# Fitting a minibinder to ribosomal protein uL16

A protein surface that mixes exposed aromatic rings, charged side chains and the edge of a β-sheet poses a problem of chemical matching. A partner has to cover nonpolar patches, while any polar group it strips of water needs something else to bond with. The target here, bacterial large ribosomal subunit protein uL16, offers such a surface to a 65-residue minibinder.

Target sequence: MLIPRKVKHRKQQRGRMKGMSKGATEVHFGDWGLKALESHWITAQQIEACRVAITRILKRSGKMWIRIFPDKPVTARPPESRMGKGKGNPEKWVAVVKRGRIMFEIGGVPEELAKEALRYAASKLPIKTKIVPRFTLGGE

Starting binder: GQVPVIVSKEEHPHLNAEDVKRIFLVIIRQVYKELGKPEVKESNVEVEEEEEYFRIIFRDPDEEQ

Folding the sequences together gives this model.
């Protein structure tokens, strides 16, 4: 009786697209993406720094997509934490980024400009990254 | 410019569009306050819903000057 029926595990049969539905590991919206090579918490401030970096290079050209959402609140350890429902404001917000995650995408600009923008964004992150193209063919 | 932030419904199955907007506003207001940037108003943020994800459209008040 305690064995769950295949209700919650139907995702292997429910139109799941490999890679695209599992943590955004492939470029989907743009032509180029910035992929994480390490797992790390990336702060909302770091994401904003990346956004500004890309915008500086692209200015009014092309389009950018942010594929990570920093909805994990992280509370610093106050010297004496309050019990109960004290709502200490989160000291920061982070996105949990696993190795292989596409974090940013760029499209509608020449390859060299997109790579320059993504390299600049990468300099704002605490992890190794790789610039990858969009693959839509079955070979890769 | 506009900056789409993609929020996967698979990764956030309990959120609707109103939740996504509210959460993003909390986050971005805190970030902008910490960075000394202009206050983010509700009119700076729109959320569009697609089949598999939400798209947050953020119009940066610091860069619209």
């Amino acid at each position: 009786m305690l064995i769950p029926r295949k209700v919650k595990h139907r995702k292997q049969q429910r139109g799941r697209m490999k890679g695209m539905s599992k943590g955004a590991t492939e470029v989907h919206f743009g032509d180029w993406g910035l992929k994480a090579l390490e797992s790390h918490w990336i702060t909302a401030q770091q994401i904003e720094a990346c956004r500004v970096a890309i915008t500086r290079i692209l200015k009014r050209s092309g389009k950018m997509w942010i594929r990570i959402f920093p909805d994990k609140p992280v509370t610093a350890r106050p010297p004496e934490s309050r019990m109960g429902k004290g709502k200490g404001n989160p000291e920061k917000w982070v996105a949990v980024v696993k190795r292989g995650r596409i974090m940013f995408e760029i499209g509608g600009v020449p390859e060299e400009l997109a790579k320059e923008a993504l390299r600049y964004a990468a300099s704002k992150l605490p992890i190794k990254t790789k610039i990858v193209p969009r693959f839509t063919l079955g070979g890769e | 410019g506009q900056v789409p932030v993609i929020v996967s419904k698979e990764e956030h199955p309990h959120l609707n569009a109103e939740d996504v907007k509210r959460i993003f506003l909390v986050i971005i207001r805190q970030v902008y306050k910490e960075l000394g940037k202009p206050e983010v108003k509700e009119s700076n943020v729109e959320v569009e819903e697609e089949e598999e994800y939400f798209r947050i459209i953020f119009r940066d008040p610091d860069e619209e000057q």

Each step makes one or more mutations in the incumbent, the best design so far, and is compared with it. All structures and effects described here are computed from models of the interface, and none is measured.

## The first strand and the helix

Step 1 makes three mutations in the binder: V to T at position 3, I to V at position 27 and K to R at position 33. V3, in the first strand, rests against target R51 and I66. In the helix, I27 lies on target P70 and W93, while K33 has no stable partner.

The result is a predicted gain, and this design becomes the incumbent. T3 keeps valine's contacts and adds target M64, V27 touches only W93, and R33 stays free. Binder I23 also reaches target D71. Threonine keeps the branched shape that suits a strand and may sit more comfortably near an arginine, but no one mutation can be credited.

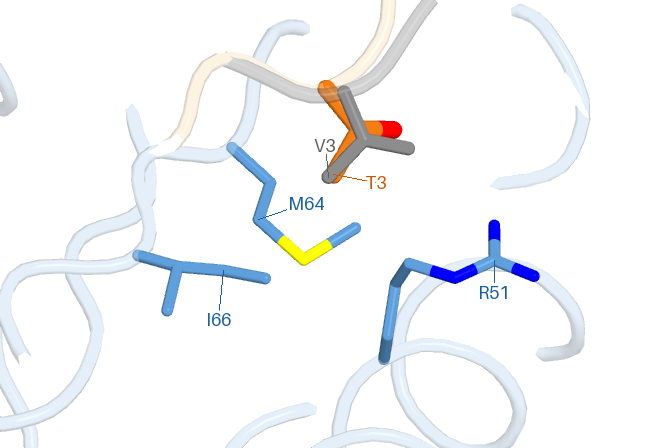
V to T at position 3 beside target R51, M64 and I66, with the old side chain in gray, the new one in orange and target residues in blue. In every panel, a dashed line is a polar contact in that particular model; a bond that most other predictions lack is treated as absent in the text.

Step 2 changes E to N at position 34, a helix site where glutamate only grazes target Q45 and E91. The prediction is essentially unchanged, so E34 stays. Asparagine still brushes Q45, and such a marginal contact probably depends little on charge.

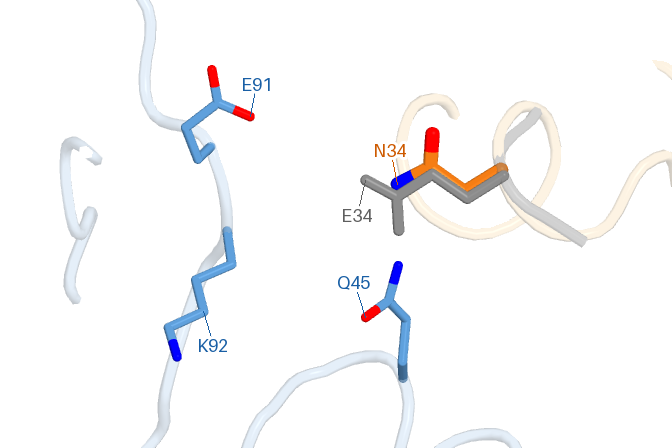
E to N at position 34, with target Q45, E91 and K92.

Step 3 combines I to D at position 6, Q to F at position 30 and E to Y at position 52. Binder I6 nestles against target F29, W65 and R67, and its backbone hydrogen-bonds to I66. Binder Q30 hydrogen-bonds to target W93 and the backbone of E91. The loop residue E52 skims target K18, G19 and M20.

A large predicted loss follows. D6 keeps the backbone bond and F29 and forms a salt bridge with R67, but leaves W65. F30 replaces hydrogen bonds with packing on the same residues, Y52 meets target M17, and binder Y32 stops packing against target E48. Either a charge among aromatic rings or the loss of glutamine's bonds could be costly.

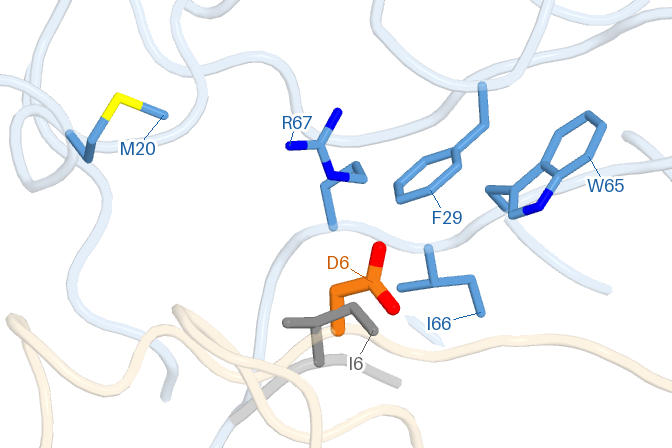
I to D at position 6, with target M20, F29, W65, I66 and R67.

## Loops at the rim

In step 4, L becomes M at position 15, where the binder's leucine makes only glancing contact with target F69 and D71. Neither a gain nor a loss is predicted, and L15 is retained. Methionine does settle against both residues, but the closer fit may be offset by the cost of restraining a flexible side chain.

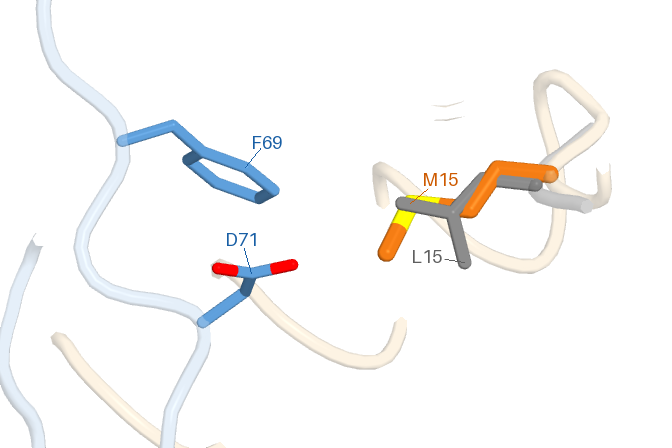
L to M at position 15, with target F69 and D71.

Step 5 takes E to Y at position 52 alone, replacing the glutamate that skims target K18 to M20. The design comes out level with the incumbent and is set aside. Tyrosine now leans on target K18. Since this mutation is tolerated by itself, the loss in step 3 more likely arose at position 6, position 30 or both.

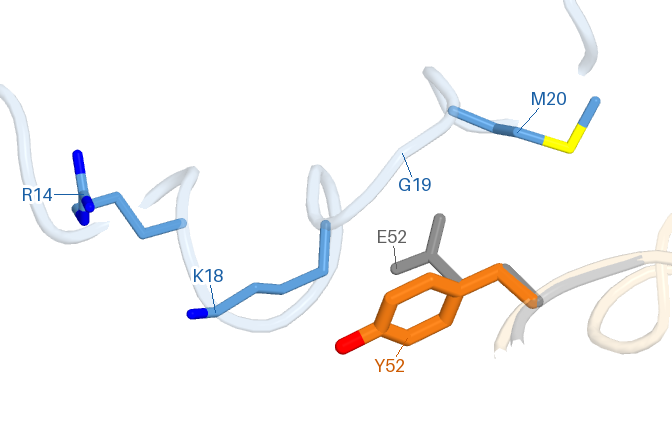
E to Y at position 52, with target R14, K18, G19 and M20.

Step 6 joins the same E to Y at position 52 with I to T at position 23 and N to H at position 44. Binder I23 projects from the helix onto target F69 and D71, and N44 has no lasting contact.

Again the prediction holds steady, and the incumbent stands. T23 preserves isoleucine's contacts, H44 remains free, and Y52 lies against target R16 and M17. The tyrosine finds different partners in each model, which suggests that this target loop offers it no defined pocket.

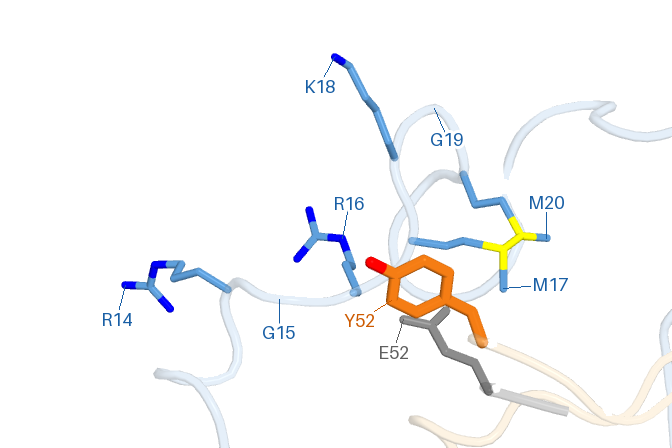
E to Y at position 52, with the target stretch from R14 to M20.

## Side chains facing the target's helix and sheet

Step 7 is V to A at position 31. This valine in the binder's helix fits against A44, Q45 and E48 on a helix of the target. The predicted loss is large. Alanine reaches only Q45, and a new hydrogen bond from binder E11 to the backbone of target G23 does not compensate. Valine's branches probably fill the space between the helices, where even polar side chains offer carbon atoms to pack against.

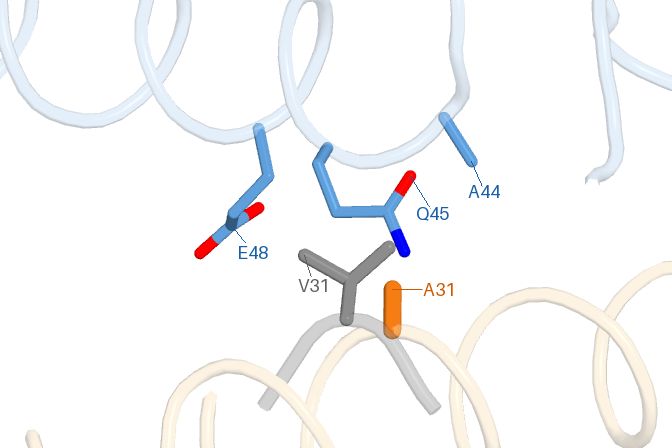
V to A at position 31, with target A44, Q45 and E48.

Step 8 changes I to Y at position 6, the strand residue set against target F29, W65 and R67. Here too the models predict a large loss. Tyrosine keeps F29, W65 and the backbone bond to I66, but no longer packs against R67. Both aspartate and tyrosine give up part of isoleucine's packing, which suggests that the site needs a compact, nonpolar shape.

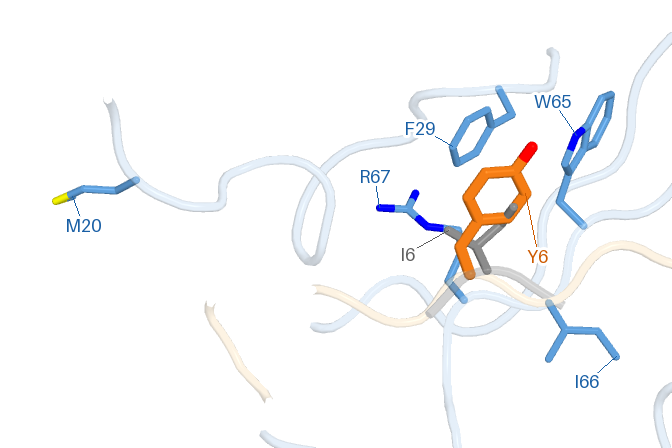
I to Y at position 6, with target M20, F29, W65, I66 and R67.

Step 9 puts K to F at position 37. This binder loop lysine forms a salt bridge with target E48, although it also lies near the positive R51. The mutation brings a large predicted loss. Phenylalanine finds no stable contact, so the salt bridge disappears with nothing in its place. Attraction to E48 apparently outweighs repulsion from R51.

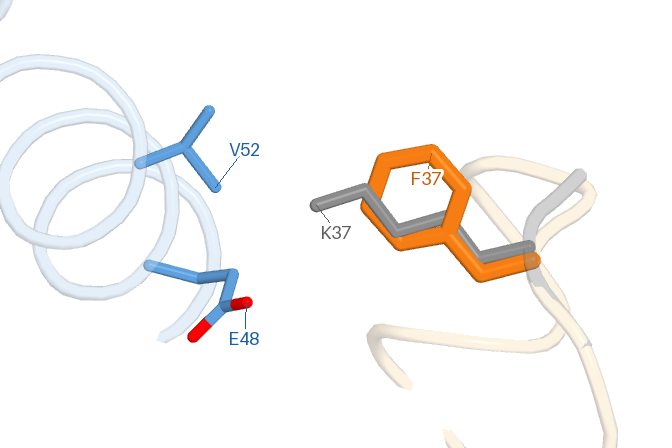
K to F at position 37, with target E48 and V52.

Step 10 makes Q to H at position 2, I to F at position 23 and E to D at position 63. Binder Q2 has no regular partner, I23 rests on target F69 and D71, and binder E63 lightly touches target R51 and T55.

Together they give a large predicted loss. Neither H2 nor D63 holds a contact. F23 keeps isoleucine's partners and extends to target W93, while binder V26 loses W93 and binder H12 packs against D71. The ring may crowd out its helix neighbor, given that the smaller threonine was tolerated, but the other mutations could contribute.

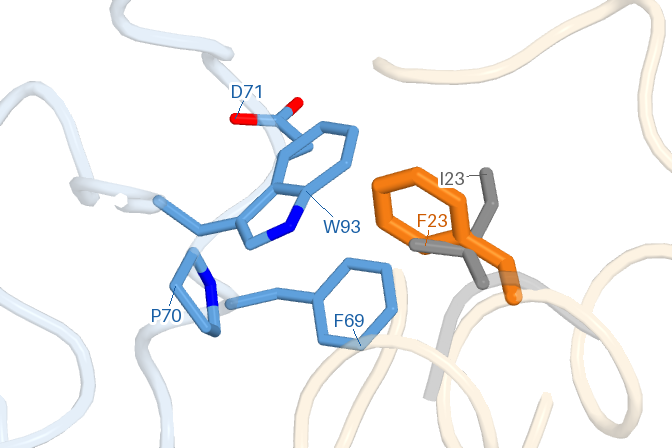
I to F at position 23, with target F69, P70, D71 and W93.

Step 11 changes I to T at position 6, H to N at position 12 and I to V at position 56. Binder I6 covers target F29, W65 and R67, H12 hydrogen-bonds to target D71, and I56, in the third strand, touches target F69.

The outcome is a large predicted loss, so the design from step 1 remains the incumbent. T6 keeps only F29 and the backbone bond, N12 scarcely reaches D71, and V56 loses touch with the target, although binder V20 now meets F69. Each side chain is smaller than before, and the cost may be shared among them.

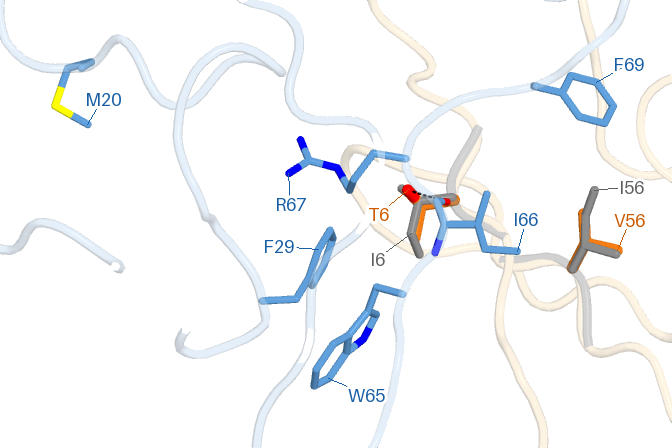
I to T at position 6 and I to V at position 56, with target F29, W65, R67 and F69 among the surrounding residues.

## The strand pairing and the surface around target F69

Step 12 is P to N at position 4. The binder's proline lies against target K63 and W65, and its backbone hydrogen-bonds to I66. This yields a predicted gain, and the design takes over as incumbent.

N4 keeps W65 and the bond to I66, and it bonds to the backbone of target M64 through both its own backbone and its side chain. The pairing also spreads toward the binder's N-terminus: G1 makes a backbone bond with target K59, and Q2 with G62 and M64. Binder T3 gives up its contact with I66. Proline has no backbone NH to donate, so replacing it probably lets the strands pair over a longer stretch.

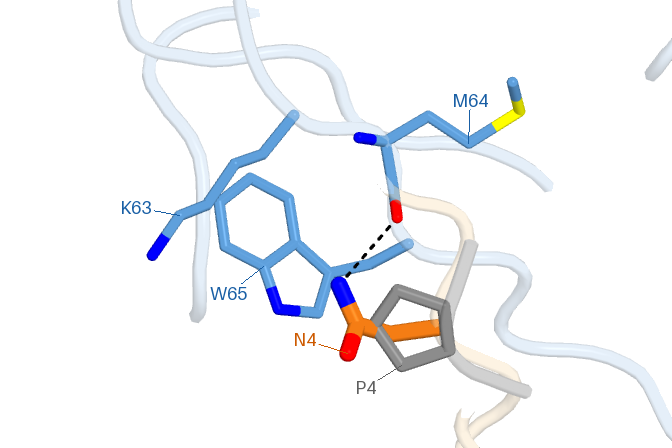
P to N at position 4, with target K63, M64 and W65.

Step 13 changes I to K at position 56, where the binder's isoleucine rests on target F69. A large loss is predicted. Lysine still touches the ring and binder T3 regains target I66, but hydrogen bonds are lost from binder Q2 to target G62 and from binder Q30 to target W93. A charge beside this nonpolar patch may be poorly solvated and shift the binder, though the local contact does not itself explain the result.

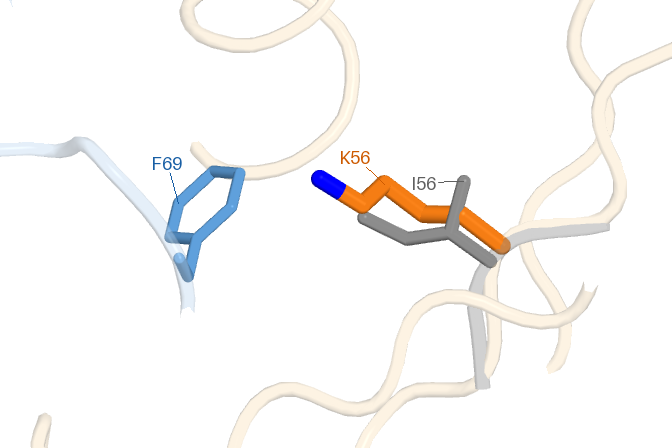
I to K at position 56, with target F69.

Step 14 brings together Q to S at position 2, V to L at position 5 and I to R at position 56. Binder Q2 pairs through its backbone with target G62 and M64, V5 sits against target I66, and I56 against F69.

The predicted loss is large, and the complex cannot be modelled reliably enough to read new contacts. Arginine is a plausible suspect after the result with lysine, but the mutations in the first strand cannot be excluded.

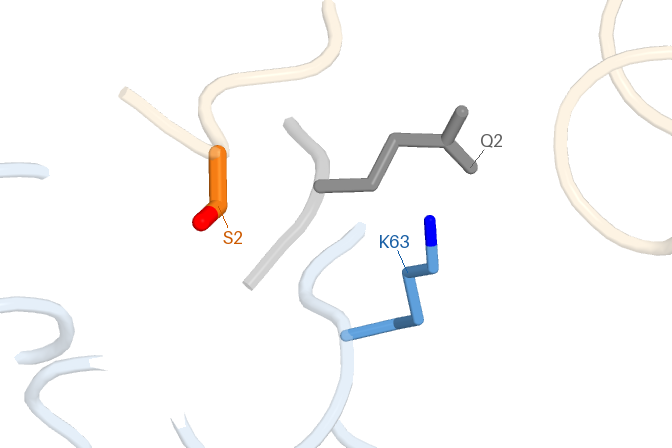
Q to S at position 2, with target K63.

In step 15, V becomes N at position 7, another binder residue that covers target F69. This gives a predicted loss, clear but more moderate. Asparagine stays on the ring and binder V5 joins it, while Q2 loses its backbone bond to target G62. A polar amide is probably a poorer cover for phenylalanine, and it favors a strand less than valine does.

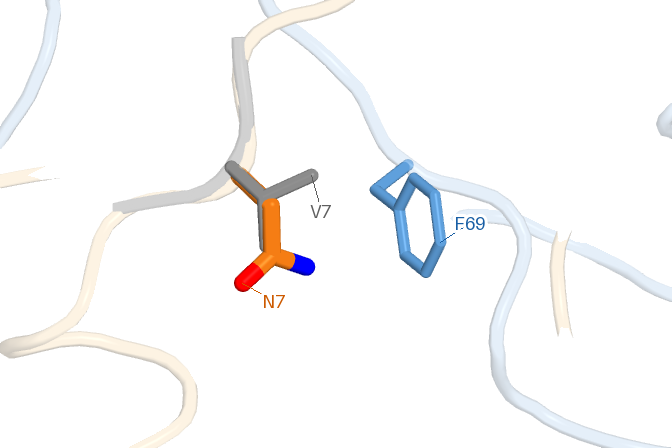
V to N at position 7, with target F69.

Step 16 makes V to K at position 7, Y to R at position 32 and E to T at position 34. Binder V7 lies on target F69. Y32 packs against target E48 and hydrogen-bonds to E48 and R51, and in this incumbent's model E34 hydrogen-bonds to target Q45.

The combination produces a large predicted loss despite new salt bridges, from K7 to target D71 and from R32 to E48. R32 also sits near the like charge of R51, and T34 has no partner. Binder V5 joins K7 on F69, but E11 trades its salt bridge with target R101 for an unfavorable approach to D71. Binder I23 and V26 lose target D71 and W93, respectively. The added charges seem to disturb more than they supply, though their separate effects are unknown.

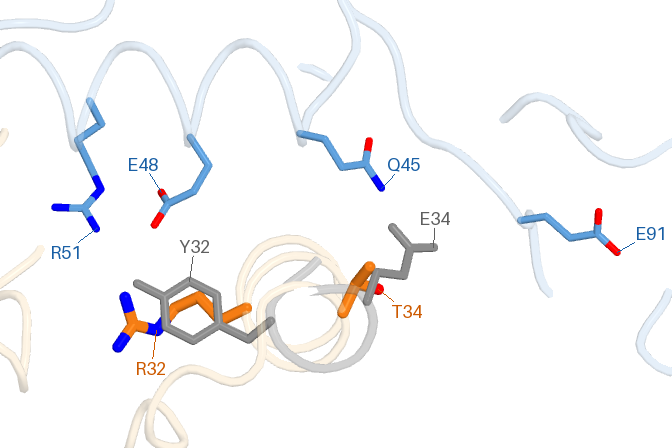
Y to R at position 32 and E to T at position 34, with target Q45, E48, R51 and E91.

Step 17 combines V to A at position 5, I to V at position 23 and Y to F at position 32. Binder V5 touches target I66, I23 touches F69 and D71, and Y32 links E48 and R51.

No appreciable change is predicted, and the incumbent is kept. A5 only brushes I66, V23 holds both partners, and F32 packs against E48 without the hydrogen bonds. Binder I56 slips off F69. Tyrosine's hydroxyl and the bulk at position 5 appear dispensable in this combination, although opposing effects could cancel.

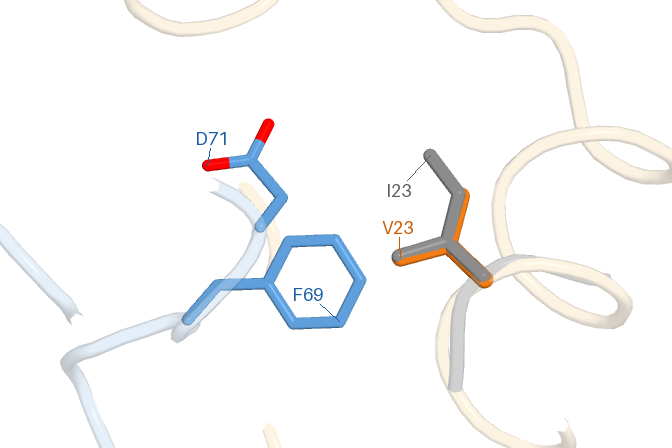
I to V at position 23, with target F69 and D71.

## The interface as a whole

The best design is the one from step 12, which carries T3, N4, V27 and R33. It shows a predicted gain over the start, and its interface is modelled with confidence.

Final binder: GQTNVIVSKEEHPHLNAEDVKRIFLVVIRQVYRELGKPEVKESNVEVEEEEEYFRIIFRDPDEEQ

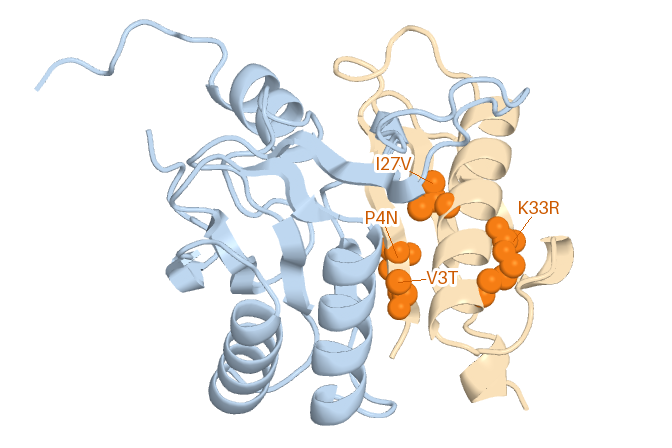
The final complex, with the target in pale blue, the binder in pale orange and side chains that differ from the start as orange spheres.

The predictions favor a binder whose first strand pairs with the target's backbone from G62 to I66, with asparagine rather than proline at position 4. They favor isoleucine at position 6 against target F29, W65 and R67, and branched nonpolar side chains at positions 7 and 56 around target F69. At the target's helix, they favor valine's bulk at position 31 and a lysine at position 37 to pair with E48. Less certain, because their mutations always came with others, are a small or medium branched residue at position 23, an aromatic ring at 32, and the hydrogen bonds of H12 and Q30.

Binder positions 15, 34 and 52 tolerate the individual substitutions tried, without predicted benefit. The models argue against shrinking position 31, removing the charge at 37, fitting a large ring at 6, or putting polar or charged groups at 6, 7 and 56, even where a new salt bridge can form.